Scientist: The target is a bacterial Cu-Zn superoxide dismutase: MKHAPYAQTMLLPLGKPRARAEVAGGSAYPKLSGRVSFYAAGKGTLLTAEFRGLPYDAAPCASNVLGFHIHAGGACTGASGSPFSDALGHYNPGDCPHPAHAGDLPPLFSNRGFAFQAFYTERFTPEEAVGKTVIVHDKRDDFTSQPAGDSGNRIGCGVIERV

The starting design is an 85-residue minibinder: QLVYDNQEDLIEANKDKKYDVAAFRFKDGGGSIVSINPNKDEPDVEKVEKQLEEIKKEMKERLKDDPELYKLFLKVADIILEKVK

Here is the predicted structure of the unmutated complex.
């Protein structure tokens, strides 16, 4: 196995992801797209998320905060009028209430449709996330309401795949 | 104030939209630096750099008893900075 120098690892902070989701909008959001990448780190995951074409409200007092979760189902299909229903509920192997689900992520902040964030979590490894889905919602996660933080409709979905 | 103990406080503080980045920490050992007002067209790298330095200074004190978690936090900060460059 090739031995990489420690200094080179520091210059490339993440290396290659172990898993990734390519997120696409539902029919009502044809411009919505994003990429969520899962990197092994510490006891869990460093996650990066980049989105374009997110909805936003241009009003001065609008918060533009969108719910962002990993869901337990493995498909972005769903019934007419119920987009992405086959993604099921939030990924919750620990049987915890919201907002302590393993899949309960920091929300997206839409700046005229663009969002970028990165974070570290110990709630899952990249490998545990494979086969689940990433879902973007059209409302803010309130971080108290059961089961989903009253986050509104599912507007984007991507299956998490091994890279 | 750029470091928060929960997401609700971060969301409330973002209502005046004066910060480009902020940080918070989950009680269960996770946390994030999020780009809360990204400007993909004309990023203000100097502003982000200054805000990240303020965040790092505060997180160094908060995580003084957990240097491994602080190192992971520094990786998150580097990712955010490299994105805006």
């Amino acid at each position: 196995m090739k031995h990489a120098p420690y200094a080179q690892t520091m210059l490339l902070p993440l290396g290659k992801p172990r898993a990734r989701a390519e997120v696409a909008g539902g029919s009502a959001y044809p411009k919505l797209s994003g990429r969520v990448s899962f990197y092994a780190a510490g006891k869990g995951t460093l996650l990066t998320a980049e989105f374009r074409g997110l909805p936003y409200d241009a009003a001065p007092c609008a918060s533009n905060v969108l719910g962002f979760h990993i869901h337990a189902g493995g498909a972005c299909t769903g019934a007419s009028g119920s987009p992405f229903s086959d993604a099921l509920g939030h990924y919750n192997p620990g049987d915890c209430p919201h907002p302590a689900h393993a899949g309960d992520l920091p929300p997206l902040f839409s700046n005229r449709g663009f969002a970028f964030q990165a974070f570290y979590t110990e709630r899952f490894t990249p490998e545990e996330a494979v086969g689940k889905t990433v879902i973007v919602h059209d409302k803010r996660d309130d971080f108290t309401s059961q089961p989903a933080g009253d986050s509104g409709n599912r507007i984007g979905c991507g299956v998490i795949e091994r890279v | 104030q750029l470091v928060y103990d929960n997401q609700e406080d971060l969301i409330e503080a973002n209502k005046d939209k004066k910060y480009d980045v902020a940080a918070f920490r989950f009680k269960d050992g996770g946390g994030s630096i999020v780009s809360i007002n990204p400007n993909k067209d004309e990023p203000d790298v100097e502003k982000v750099e200054k805000q990240l330095e303020e965040i790092k200074k505060e997180m160094k004190e908060r995580l003084k008893d957990d240097p491994e978690l602080y190192k992971l936090f520094l990786k998150v900060a580097d990712i955010i900075l490299e994105k805006v460059k």

Where does it sit?

Colleague: Its second strand pairs with the target strand running from F116 to Y120. Its third helix covers target L14, L46 and A118, while its first helix meets loops bearing target F109, R140 and F143. All the structures and binding outcomes here are computed predictions rather than measurements.

Scientist: Take E8V/L72S. In the binder, E8 on the first helix grazes target D142 and F143, and L72 on the third rests against target A41, G42 and Y120. Does this variant bind more tightly or more loosely than the start?

Colleague: More loosely, by prediction. V8 meets target F143, but S72 keeps only Y120. A small polar serine may cover that aromatic ring poorly, though either change could be responsible.

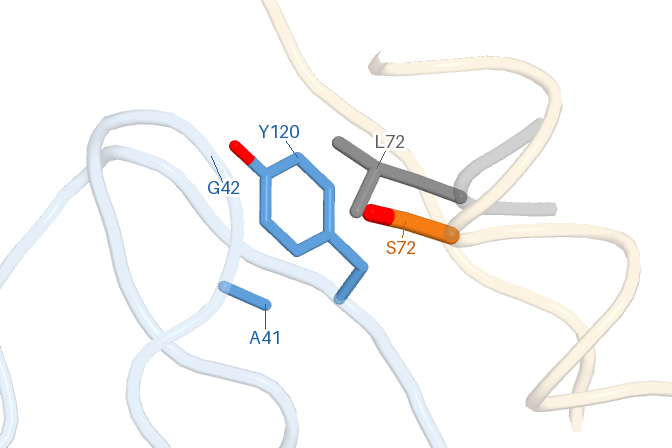
L72S near target A41, G42 and Y120, with the old side chain gray, the new one orange and target residues blue. These views use one predicted model apiece and draw its polar contacts as dashes; the discussion ignores those that don't recur across predictions.

Scientist: Binder P38, on the second strand, touches target N111 and F114 and hydrogen-bonds to N111 through its backbone. If we introduce P38E/L72A, should we expect improvement?

Colleague: No, expect a large decline. E38 only brushes target N111, and A72 keeps just Y120. Both positions give up nonpolar surface, which may be the cost.

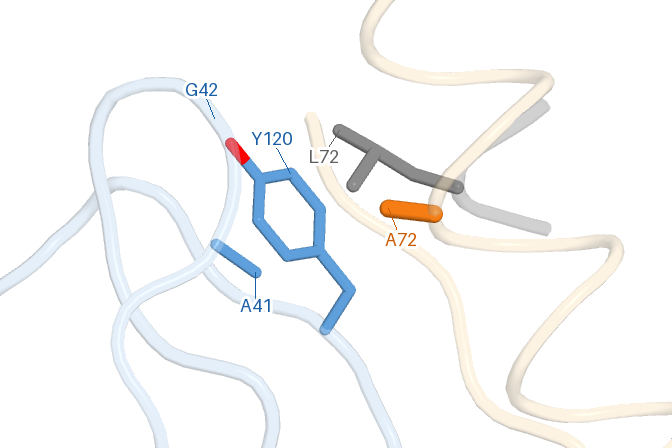
L72A with target A41, G42 and Y120.

Scientist: Tighter or looser after P38I/L72I, at those same positions?

Colleague: Tighter, in the prediction, so this becomes the best design so far. I38 only skims target N111 and F114, and I72 holds just Y120, so their contacts don't explain it. Elsewhere, binder S35 gains a hydrogen bond to the target F116 backbone, and I80 reaches target A118. Isoleucine suits strands and keeps both positions hydrophobic, which may help.

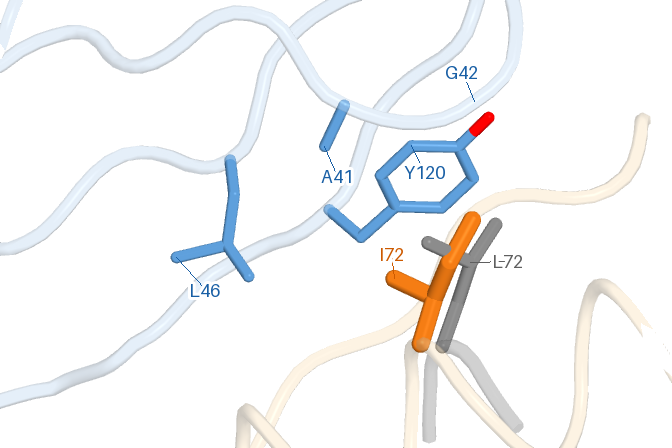
L72I with target A41, G42, L46 and Y120.

Scientist: Building on that, how does I36S/I79F compare? Binder I36, on the second strand, touches target F109, and I79, on the third helix, sits among target L14, L46, T48 and A118.

Colleague: It is predicted to bind more loosely. S36 still meets target F109, while F79 loses L46. A rigid ring may fit that patch less well, or serine may offer F109 too little surface.

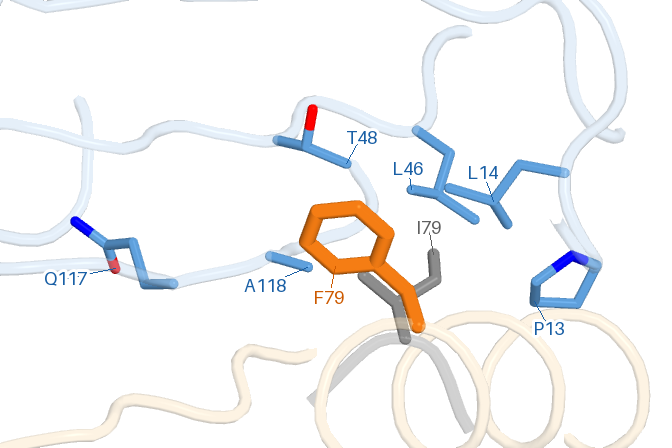
I79F with target L14, L46, T48 and A118.

Scientist: Should we expect a gain from E8I/K75W? Binder E8 skims the loop around target F143, and K75, on the third helix, grazes target P13 and L46.

Colleague: No, expect no meaningful change. I8 meets target F143, and W75 spreads over M10, P13, L14 and L46. However, binder I79 loses target L14, so the tryptophan may merely trade one contact for another.

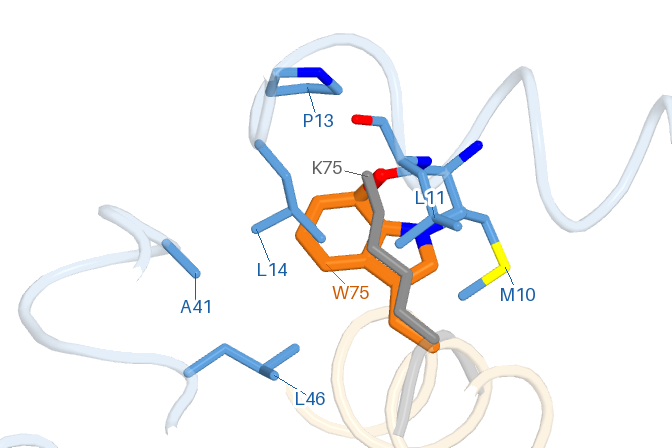
K75W with target M10, P13, L14 and L46.

Scientist: Next to binder I79, I80 lies against target F116, Q117 and A118. Tighter or looser after I79Q/I80Q?

Colleague: Much looser, as modelled. Q79 retains only target L14 and T48, and Q80 only F116. This largely nonpolar face probably suits amides badly, since they give up water without finding good hydrogen-bond partners.

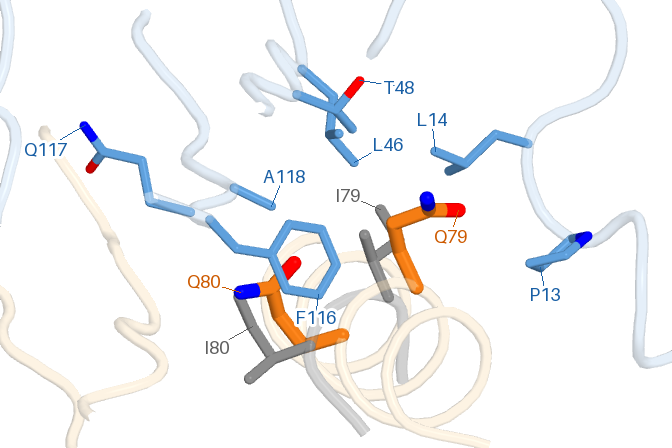
I79Q and I80Q with target L14, L46, T48, F116 and A118.

Scientist: What about I72L/I80R against the best design so far, where I72 rests on target Y120 and I80 on F116 through A118?

Colleague: Predicted binding is far weaker. L72 keeps target Y120, but R80 holds only F116, and binder I79 loses target A118. Reverting to leucine may contribute, though both variants that make position 80 polar or charged fare badly.

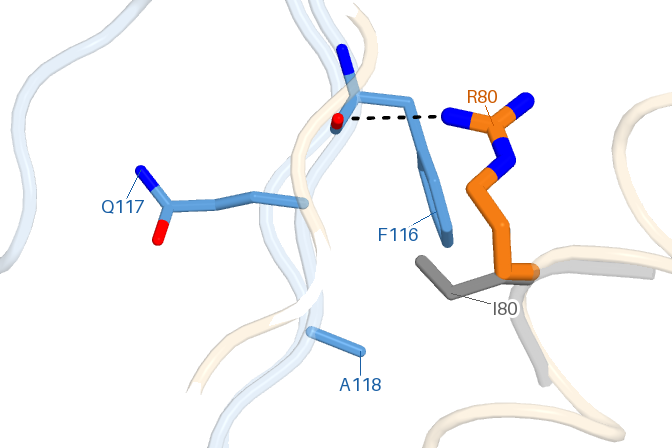
I80R with target F116, Q117 and A118.

Scientist: Binder Q7, on the first helix, touches target P107 and F143. F26, on the first strand, touches target F119 and R123. Would Q7E/F26D improve things?

Colleague: No, expect about the same. E7 keeps target F143, and D26 only brushes R123. Binder E12 gains a salt bridge to target R140, perhaps offsetting lost packing, or the ring at 26 may simply matter little.

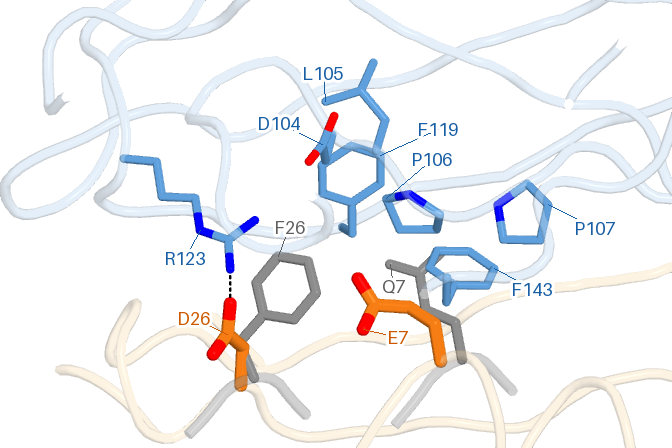
Q7E and F26D with target P107, F119, R123 and F143.

Scientist: Tighter or looser after F26E/I38L, replacing that ring and the isoleucine that skims target N111 and F114?

Colleague: Neither, by prediction. E26 forms a salt bridge with target R123, and L38 stays in light contact. A charge pair near solvent often gains little, because water already satisfies both partners.

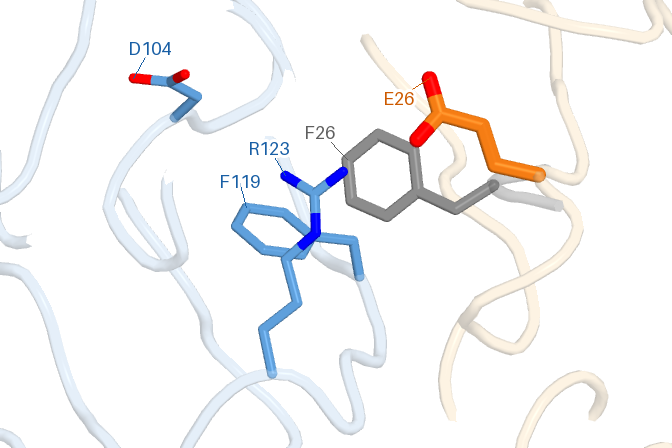
F26E with target D104, F119 and R123.

Scientist: Binder I11, on the first helix, contacts target V65, P107, F109, R140 and F143. Does I11E/F26Q bind more tightly or more loosely?

Colleague: It is predicted to bind about as well. E11 keeps target V65 and pairs with R140, while Q26 skims D104, L105 and R123. The salt bridge may compensate for lost hydrophobic contact.

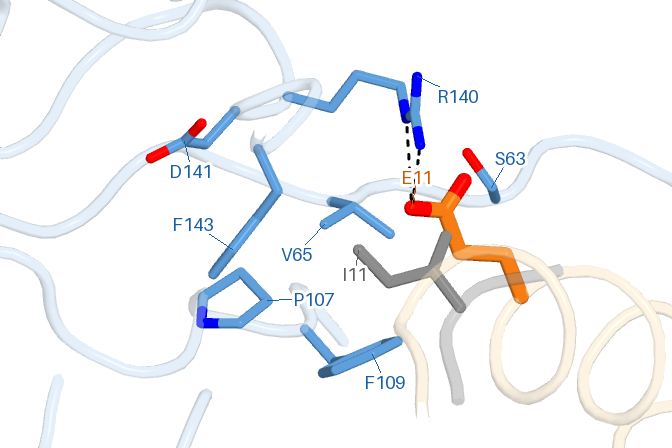
I11E with target V65, P107, F109, R140 and F143.

Scientist: Should E8Y/E82Q help? Both binder glutamates make only glancing contact, E8 around target F143 and E82, on the third helix, at target M10.

Colleague: No real change is expected. Y8 leans on target F143, and Q82 has no lasting contact. Valine, isoleucine and tyrosine all reach F143 without their variants improving, suggesting that this contact adds little.

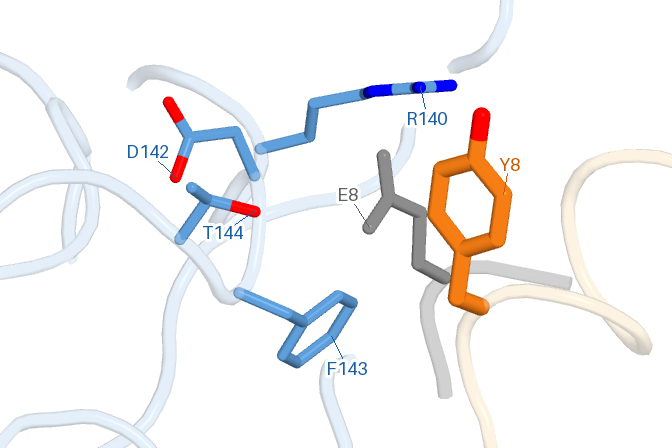
E8Y with target R140, D142 and F143.

Scientist: Tighter or looser after I36Y/E82H, with I36 currently on target F109 and E82 near target M10?

Colleague: Neither, as computed. Y36 still meets target F109, and H82 grazes target L11. Tyrosine apparently supplies enough nonpolar surface to stand in for isoleucine.

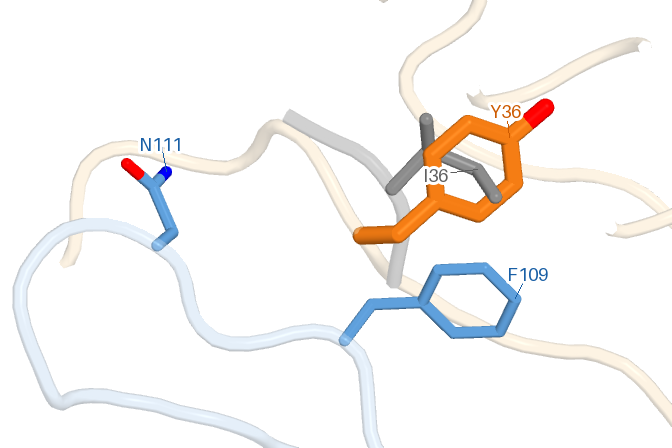
I36Y with target F109 and N111.

Scientist: How does Y4F/Q7G compare? Binder Y4 is in a loop with no stable target contact, and Q7 touches target P107 and F143.

Colleague: Predicted binding is about equal. F4 also stays clear, and G7 hardly reaches target F143. Removing that side chain is tolerated, so it probably contributes little.

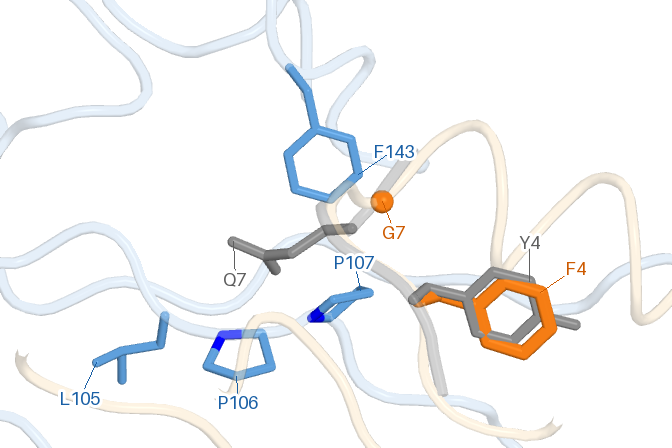
Q7G and Y4F with target P106, P107 and F143.

Scientist: Should we expect improvement from combining I11E/I38L, one beside target V65, F109 and R140, the other near target N111 and F114?

Colleague: No, expect much the same. E11 again touches target V65 and pairs with R140, and the L38 backbone hydrogen-bonds to target N111. Both positions seem to accept these alternatives.

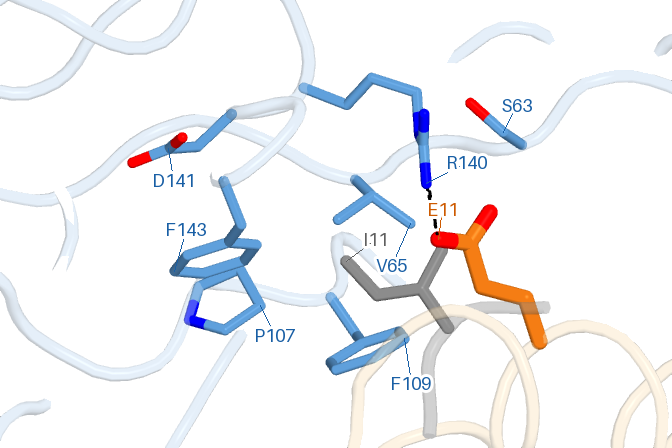
I11E with target V65, F109 and R140.

Scientist: Tighter or looser after F26Q/D41L? Binder F26 touches target F119 and R123, and D41, in the loop after the second strand, has no lasting contact.

Colleague: Much tighter, by prediction, making this the best design so far. L41 lies against target R112 and F114, while Q26 only grazes R123. The binder also shifts: G31 loses its backbone bond to target Y120, and S32 makes one to target E122. Leucine covering F114 is the likelier cause, since F26Q appears earlier without a gain, but D41L is never tested alone.

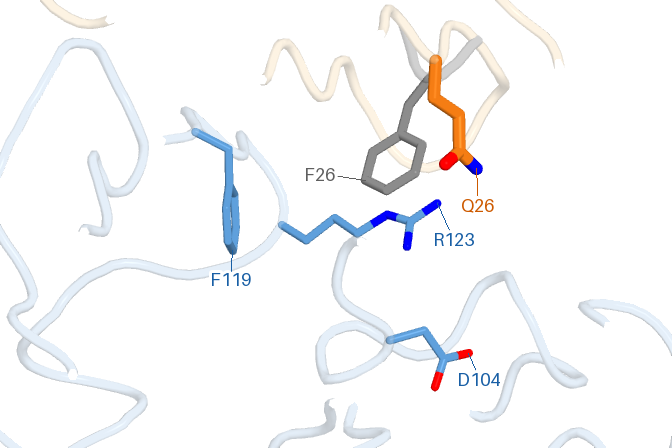
F26Q with target D104, F119 and R123.

Scientist: In that design, N14 on the first helix touches target F109, and I79 contacts target L14, L46, T48, F116 and A118. Does N14M/I79L bind more tightly or more loosely?

Colleague: Neither, in the prediction. M14 stays on target F109, and L79 keeps everything but F116. Leucine probably preserves the size and nonpolar character this patch favors.

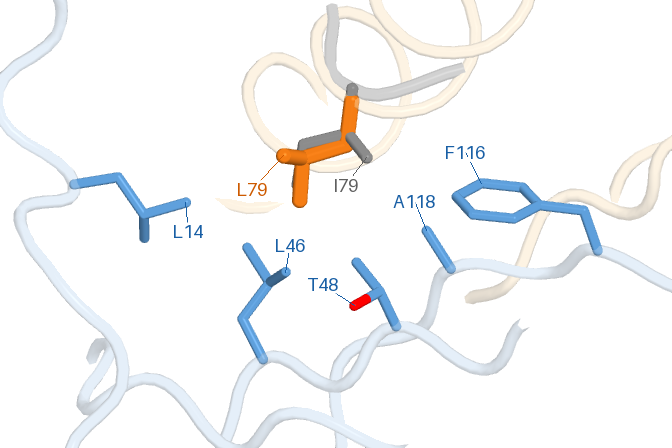
I79L with target L14, L46, T48, F116 and A118.

Scientist: Which design is best overall?

Colleague: The one carrying F26Q/P38I/D41L/L72I, predicted to bind far better than the start, with a confidently modelled interface: QLVYDNQEDLIEANKDKKYDVAAFRQKDGGGSIVSININKLEPDVEKVEKQLEEIKKEMKERLKDDPELYKIFLKVADIILEKVK

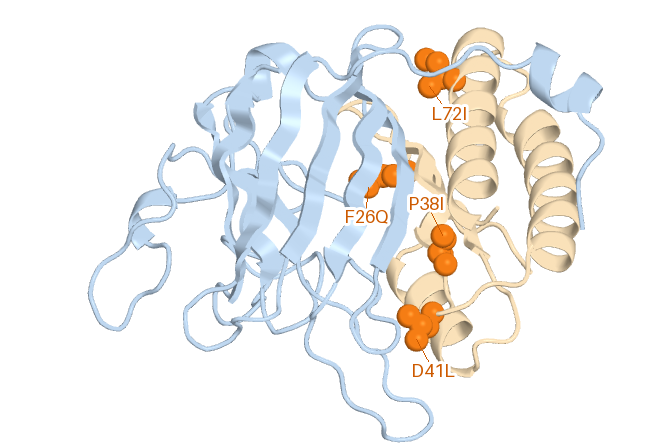
The final complex, with the target pale blue, the binder pale orange and side chains that differ from the start as orange spheres.

Scientist: So what does this target want from a binder?

Colleague: The predictions favor a paired strand flanked by hydrophobic side chains. In the final pose, binder S32, V34, I36 and I38 make backbone hydrogen bonds to target E122, Y120, A118 and F116, respectively. Alongside, the predictions favor aliphatic residues: isoleucine at binder 72 against target Y120, valine at 76 and isoleucine or leucine at 79 over L46 and A118, isoleucine at 80 against F116, and leucine at 41 on R112 and F114.

Binder D28 and K83 pair with target R123 and E50, but variants adding salt bridges or extra bulk at the rim bring no predicted gain, and binder positions 7, 11, 26 and 82 look tolerant. With the caveat that every change comes paired with another, the predictions argue against small residues at 72, serine at 36, glutamate at 38, phenylalanine at 79 and, most consistently, polar or charged side chains on the helix face formed by 79 and 80.